Interviewer: The target is Immunity protein 7: MIEVNGWAVIRESYKEEDDDNELLNSIVKQIESKLNELDYRNEFYSLKCLNGTYHLSIMVNHNHRTVTEHVIDFFKWIAQISKGSYGIMYVQDDEDIERGNEDKFKVWSMKKGKVVELNDIYLSPLNPEIEE

The starting nanobody, numbered sequentially along its chain, is: QVQLVESGGGVVQAGGSLRLSCAASGSGIKILVMAWYRQAPGNVRRLVAAISMPFGRTNYEDSVRGRFTISRDNAENTVSLQMNSLKPEDTAIYYCNVDALIRGLSDVYESWGQGTQVTVSS

Folding the sequences together gives this model.
């Protein structure tokens, strides 16, 4: 079983002096168009405007690694088109025994146009104490 | 259902080039990945190159990196493999592979082409 839980705040720039509402609107339109192409059932992603700020939510529960790779590619694409966006995804794959990840989360961090894979230091390991 | 139409195989001399093509079709499909695999006699089928159809991310087997180029056409749901500087060890049956989502279903559907022979002579 593969679980993905994540979010991002959509921003055109990570520097305050570089704010550009037309660029932000263009980025949001690109994201909306991509979601319409990718998410036939509205099951993976939600994009909402709350108090003038656009928030992306990612929630996936799936058995197939291709879906996980697709979601990670999407997160990287968001970072590429929106340099100001920041966010995080927690990924748990209880079948990733070969890499020793069956009992922990991997973290995908988005900041300044980059997505980096990290080890989780807050919820991992998922040991018997967690399961009790 | 996903249908695959492959073309472009054949016989070529070492140092030559070939271009393989594969078109995917089906009602209500969203293709996530298209790929080429190959199988030489006495060996298992192995990945040659793959491309994310929505995002264009590519992955190549080390032995073909720099010689083969995978490319996509999203409008036609088509993938191509440009194979340059071909070597006798590239001789194999090449298979198109697709992972797709189908509207109304939650699973990934994997489909394989019938395979096309590529033969590189010395």
């Amino acid at each position: 079983m593969i679980e993905v839980n994540g979010w991002a705040v959509i921003r055109e720039s990570y520097k305050e002096e570089d704010d550009d509402n037309e660029l932000l609107n263009s980025i949001v339109k690109q994201i909306e168009s991509k979601l319409n192409e990718l998410d036939y059932r509205n099951e993976f992603y939600s994009l909402k405007c709350l108090n003038g700020t656009y928030h992306l939510s990612i929630m996936v529960n799936h058995n197939h690694r291709t879906v996980t790779e697709h979601v990670i590619d999407f997160f990287k694409w968001i970072a590429q088109i929106s340099k100001g966006s920041y966010g995080i995804m927690y990924v748990q794959d209880d079948e990733d025994i070969e890499r020793g990840n069956e009992d922990k989360f991997k973290v995908w961090s988005m900041k300044k146009g980059k997505v980096v894979e990290l080890n989780d230091i807050y919820l991992s390991p998922l040991n018997p104490e967690i399961e009790e | 259902q996903v249908q695959l139409v492959e073309s472009g195989g054949g016989v070529v001399q070492a140092g030559g080039s070939l271009r393989l093509s594969c078109a995917a079709s089906g009602s209500g499909i969203k293709i996530l990945v298209m790929a080429w695999y190959r199988q030489a006699p006495g060996n298992v089928r192995r990945l040659v190159a793959a491309i994310s159809m929505p995002f264009g991310r590519t992955n190549y087997e080390d032995s073909v990196r720099g010689r083969f180029t995978i490319s996509r056409d999203n409008a036609e749901n088509t993938v191509s493999l440009q194979m340059n500087s071909l070597k006798p060890e590239d001789t194999a049956i090449y298979y198109c592979n697709v992972d797709a989502l189908i509207r109304g279903l939650s699973d990934v559907y994997e489909s394989w082409g019938q395979g096309t022979q590529v033969t590189v002579s010395s």

Designer: All structures and effects of substitutions here are inferred from computed predictions of the interface, not measured.

Interviewer: How does R57G+L101V in the binder fare?

Designer: Predicted binding is far weaker than for the starting design. Binder R57 forms a salt bridge with target D73, and L101 rests against target F44. Shortening both side chains plausibly removes that support, but the mutant cannot be placed reliably on the target, so its contacts are unknown.

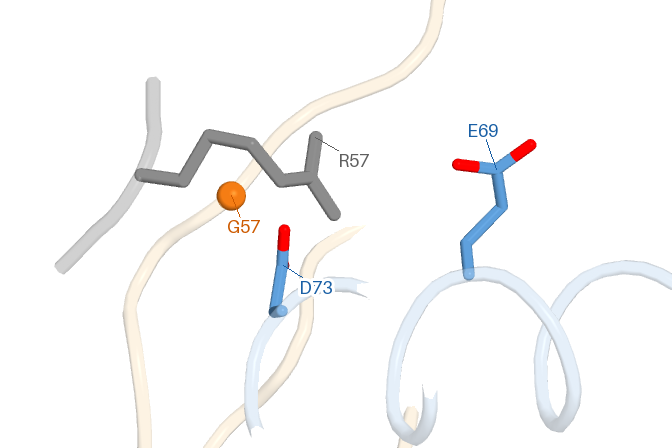
R57G beside target E69 and D73, with the old side chain gray, the new orange and target residues blue. Only one of the repeated predictions is pictured each time, with dashes for its possible hydrogen bonds; some don't hold up in repeat predictions, and the text doesn't count them.

Interviewer: What about I29V+R57F+D99V+S106M?

Designer: It comes out ahead in the prediction and becomes the incumbent, the design to build on. F57 trades the salt bridge for packing along the target's helical D73, K76, W77 and Q80, a broad surface that may suit a ring. V99 still touches target T66 without aspartate's hydrogen bond, M106 adds packing to its backbone bond with target H62, and position 29 has no lasting contact. The four share the credit.

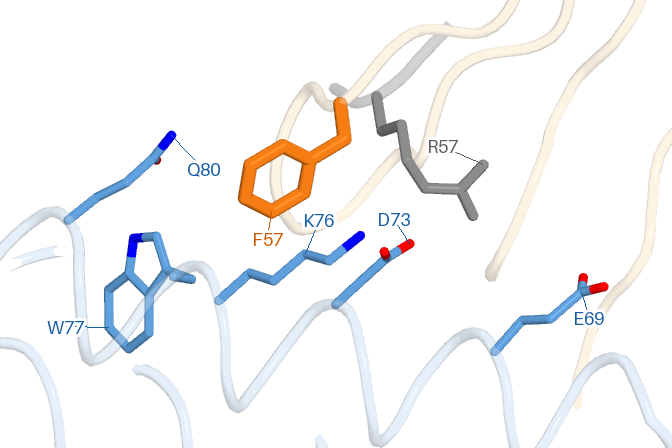
R57F with target E69, D73, K76, W77 and Q80.

Interviewer: And K30I+L32G on that incumbent?

Designer: The calculation disfavors it. I30 only grazes target L38, where lysine packs, and G32 gives up leucine's contact with target H70. Binder I31 takes up both partners, apparently without compensating, while P54 loses its backbone hydrogen bond to target K34.

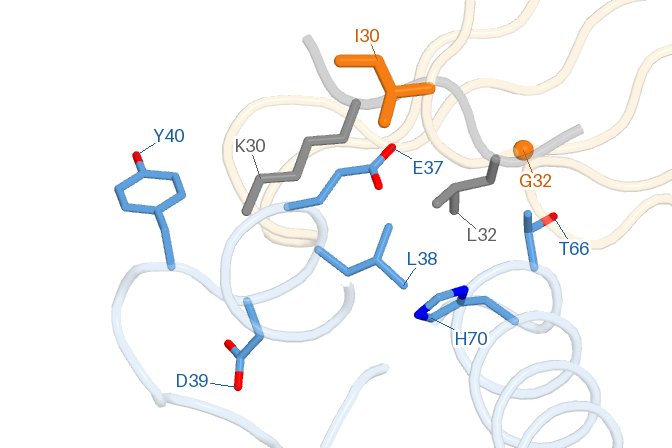
K30I+L32G with target E37, L38, D39, Y40, T66 and H70.

Interviewer: What does P54S+F57W do?

Designer: By the model, it is far less likely to bind, and no dependable arrangement emerges. In the incumbent, P54 lies against target L38. Serine may loosen this CDR2 loop, or tryptophan may fit poorly in phenylalanine's place.

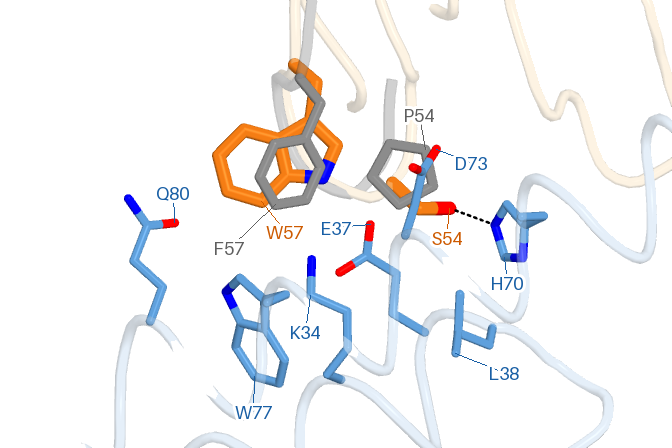
P54S+F57W with target K34, L38, D73, W77 and Q80.

Interviewer: How about L32V+V99L?

Designer: It comes out behind in the prediction. Binder position 32 still meets target H70, and 99 still meets target T66. One side chain shrinks and the other grows, but the contacts don't explain the decline.

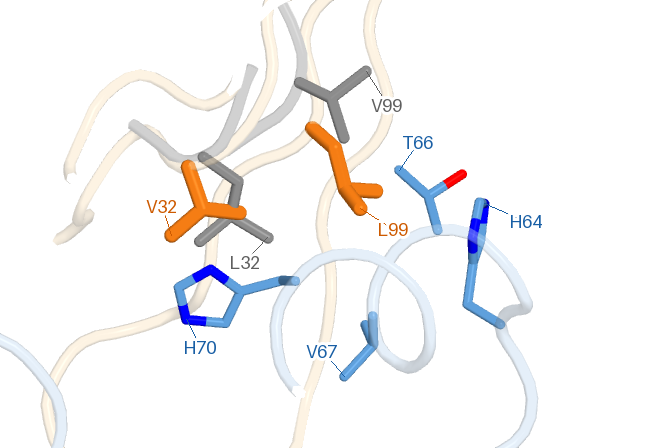
L32V+V99L with target H64, T66, V67 and H70.

Interviewer: What happens with G104V+L105D?

Designer: This CDR3 pair is predicted to be advantageous and is carried forward. V104 makes a backbone hydrogen bond to target R41 that glycine lacks, and neighboring R103 gains one to the backbone of target E37. D105 drops leucine's faint touch on target E43. Replacing flexible glycine may steady the loop, though the substitutions cannot be separated.

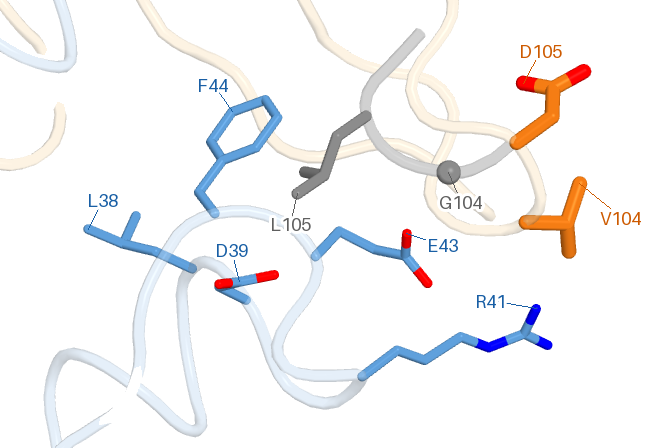
G104V+L105D with target L38, D39, R41, E43 and F44.

Interviewer: And K30D+F55W?

Designer: Predicted binding is much weaker. D30 replaces lysine's salt bridge to target E37 with a like charge, and both new CDR3 hydrogen bonds disappear. W55 keeps phenylalanine's target partners, K34, L38, H70, D73, F74 and W77, and adds a hydrogen bond to H70, which does not rescue the mutant.

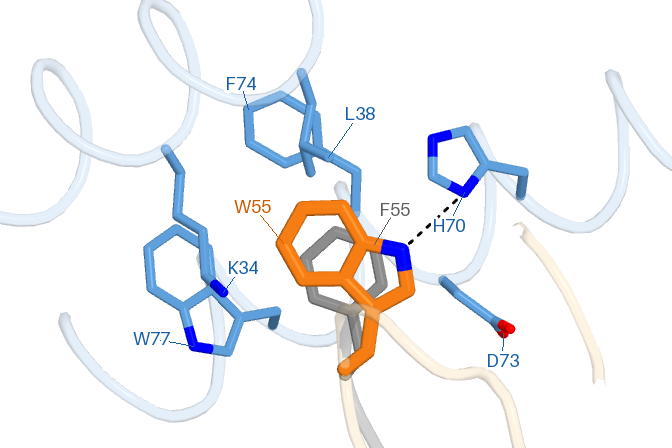
F55W with target K34, L38, H70, D73, F74 and W77.

Interviewer: Where does K30L+V108A land?

Designer: The calculation favors it, making it the new incumbent. L30 gives up the salt bridge but stays against target L38, a reasonable hydrophobic match. The smaller A108 still reaches target H64, and binder L32 gains target V67. Slightly different seating could explain the gain.

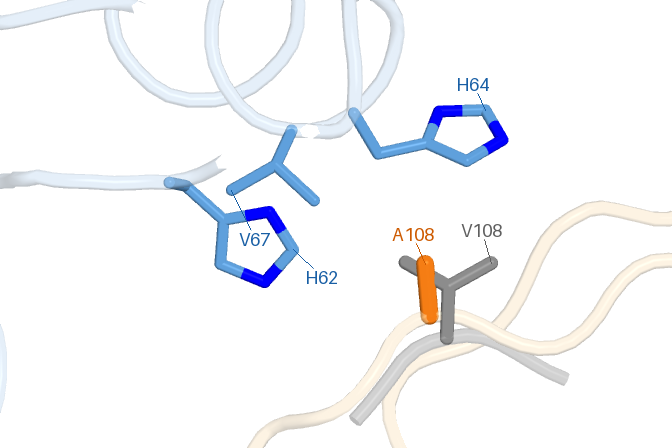
V108A with target H62, H64 and V67.

Interviewer: What of L32I+S52T?

Designer: It is predicted to be severely damaging. I32 keeps target H70 but exchanges V67 for T66, and binder F57 loses target W77. Position 52 only brushes target D73 either way. Both new side chains branch next to the backbone, which might shift the loops.

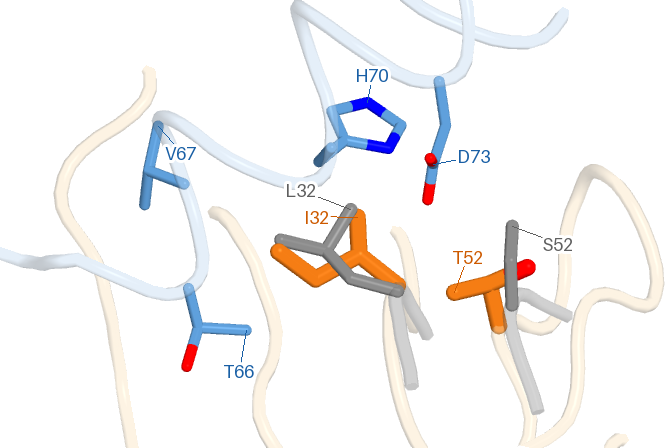
L32I+S52T with target T66, V67, H70 and D73.

Interviewer: How does P54F+M106P compare?

Designer: It falls far behind in the prediction. F54 adds contact with target E37, but binder R103 loses its bond there. P106 retains the backbone bond to target H62 while giving up the packing that methionine now makes with target E43 and F44. The CDR3 losses may outweigh anything the ring adds.

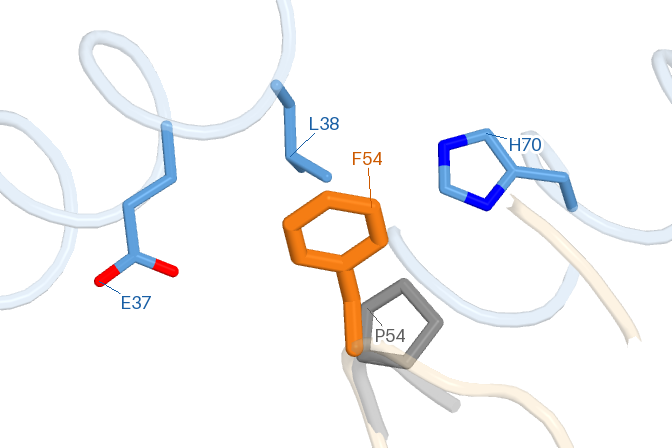
P54F with target E37, L38 and H70.

Interviewer: And L30I+L32Y?

Designer: The model makes it much less likely to bind. I30 touches target L38 just as leucine does, while Y32 keeps target H70 but loses V67. Tyrosine may be the wrong shape there, although that small contact change hardly explains so large a drop.

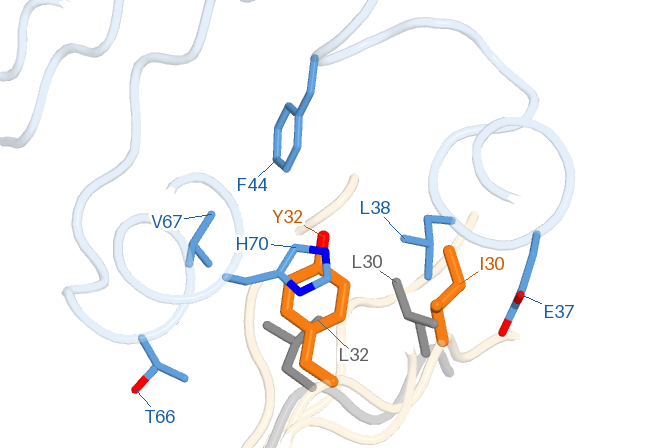
L30I+L32Y with target E37, L38, F44, T66, V67 and H70.

Interviewer: What comes of F55Y+F57S?

Designer: The calculation strongly disfavors it. Y55 loses target K34 and L38, and binder P54 loses its hydrogen bond. S57 merely skims target D73, probably being too short to cover the helix as phenylalanine does.

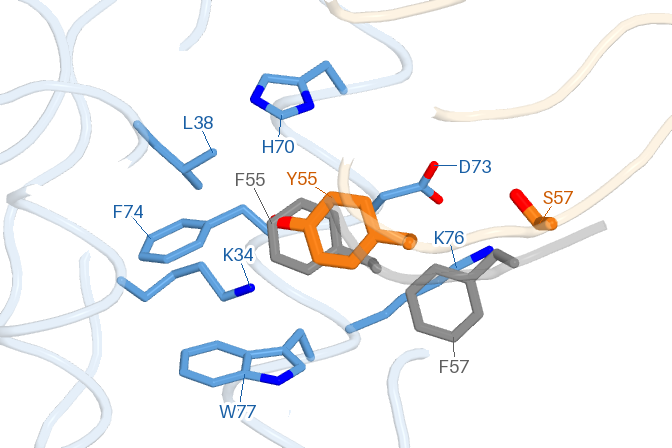
F55Y+F57S with target K34, L38, H70, D73, F74, K76 and W77.

Interviewer: How about L30K+P54Y+F57R+M106P?

Designer: Predicted binding is far weaker. K30 hydrogen-bonds to the backbone of target E37, and R57 forms salt bridges with target E69 and D73. However, position 57 abandons target K76, W77 and Q80, Y54 lacks the bond to target K34, and P106 again sheds methionine's packing. The new polar contacts seem a poor exchange.

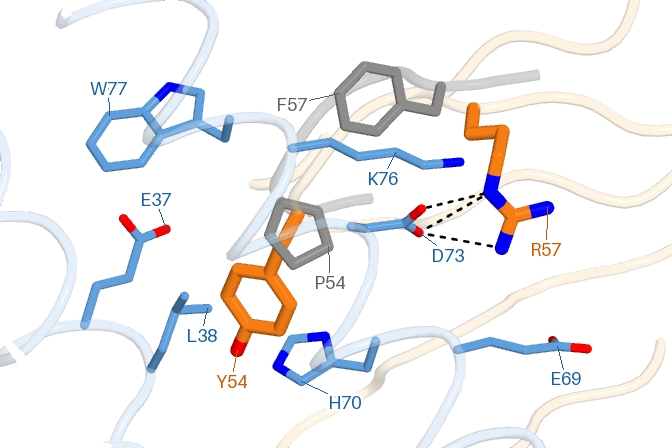
P54Y+F57R with target E37, L38, E69, H70, D73, K76 and W77.

Interviewer: And P54D+F57D?

Designer: It is predicted to be very damaging. D54 hydrogen-bonds to target H70 but sits near target E37, while D57 sits near target D73, so repulsion between negative charges is a likely cost. The packing at both positions goes, and binder F55 loses target K34 and L38.

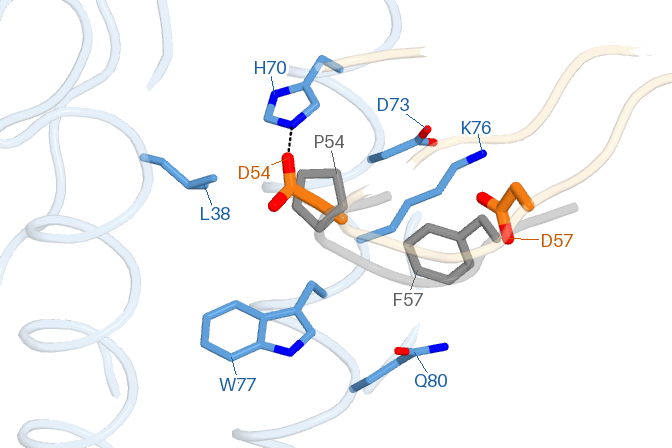
P54D+F57D with target L38, H70, D73, K76, W77 and Q80.

Interviewer: What does L30F+F55Y+F57Y+R103Q give?

Designer: It trails the incumbent badly in the prediction. F30 adds target E37, and Q103 keeps arginine's hydrogen bond while touching target Y40. But Y55 loses target L38, Y57 retains only target D73, and binder P54 and L101 lose their contacts. The added hydroxyls may disturb how CDR2 sits.

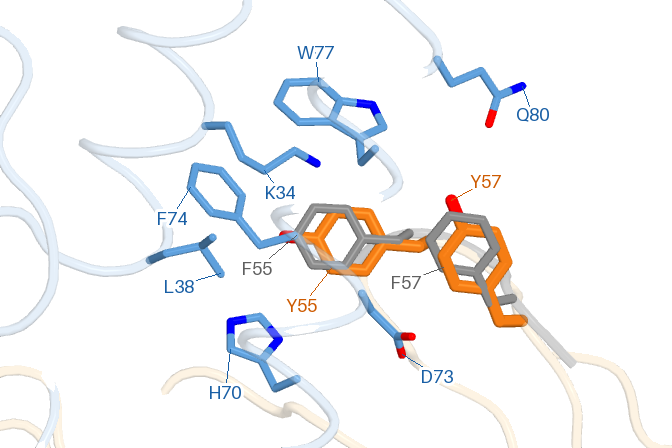
F55Y+F57Y with target K34, L38, H70, D73, F74, W77 and Q80.

Interviewer: How does F55W+V104W fare?

Designer: By the model, it is far less likely to bind. W104 makes a backbone bond to target R41, which the incumbent's valine now only grazes, and W55 again bonds to target H70. Yet binder F57 loses target W77. Both mutants carrying W55 fare poorly, hinting that its larger ring is hard to accommodate.

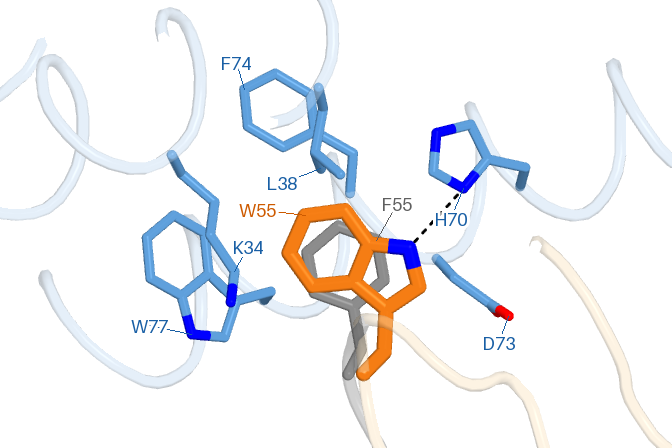
F55W with target K34, L38, H70, D73, F74 and W77.

Interviewer: What about F57N+M106V?

Designer: The calculation heavily disfavors it. V106 preserves methionine's partners, whereas N57 scarcely reaches target D73. That points toward the missing ring, although binder R103 also loses its bond to target E37.

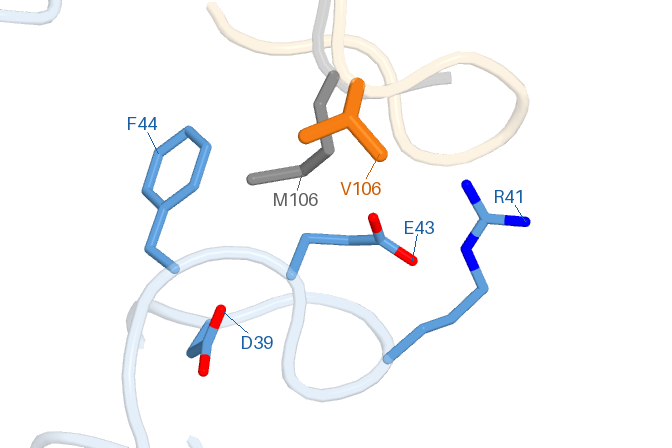
M106V with target D39, R41, E43 and F44.

Interviewer: And L32Y+V33I+F55L+R103G?

Designer: Predicted binding is much weaker, with no trustworthy placement to interpret. The substitutions enlarge two side chains facing target T66, V67 and H70, remove the ring at 55, and delete the side chain that bonds to target E37. Any could contribute.

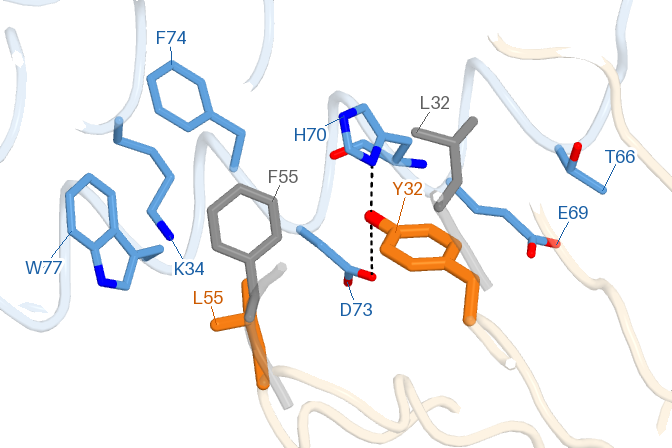
L32Y+F55L with target K34, T66, E69, H70, D73, F74 and W77.

Interviewer: Which design is best overall?

Designer: The one combining I29V+R57F+D99V+S106M, G104V+L105D and K30L+V108A. Its interface is confidently modelled, and predicted binding is far stronger than at the start. Its sequence is: QVQLVESGGGVVQAGGSLRLSCAASGSGVLILVMAWYRQAPGNVRRLVAAISMPFGFTNYEDSVRGRFTISRDNAENTVSLQMNSLKPEDTAIYYCNVVALIRVDMDAYESWGQGTQVTVSS

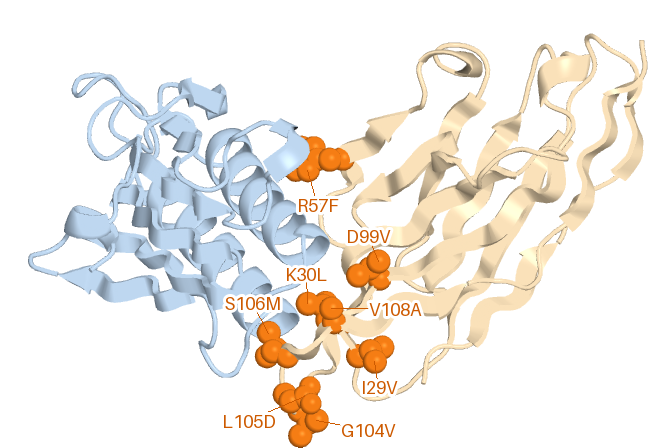
The final complex, with the target pale blue, the binder pale orange and side chains that differ from the start as orange spheres.

Interviewer: What does this target want from a binder?

Designer: The predictions favor closely fitting hydrophobic side chains against its helices, though no substitution appears alone, so each preference is an inference. In CDR2, that means F55 among target K34, L38, H70, D73, F74 and W77, F57 along target D73, K76, W77 and Q80, and P54 bonding through its backbone to target K34. In CDR1, it means L30 against target L38 and L32 against target V67 and H70.

For CDR3, they favor compact V99 and A108 near target H64, larger nonpolar L101 and M106 on target F44, and hydrogen bonds from R103 to target E37 and from the backbone at 106 to target H62.

They disfavor mutants that replace binder L32, P54, F55 or F57, even with similar residues, or that put acidic side chains beside target E37 or D73. Extra hydrogen bonds and salt bridges do not appear to repay lost packing.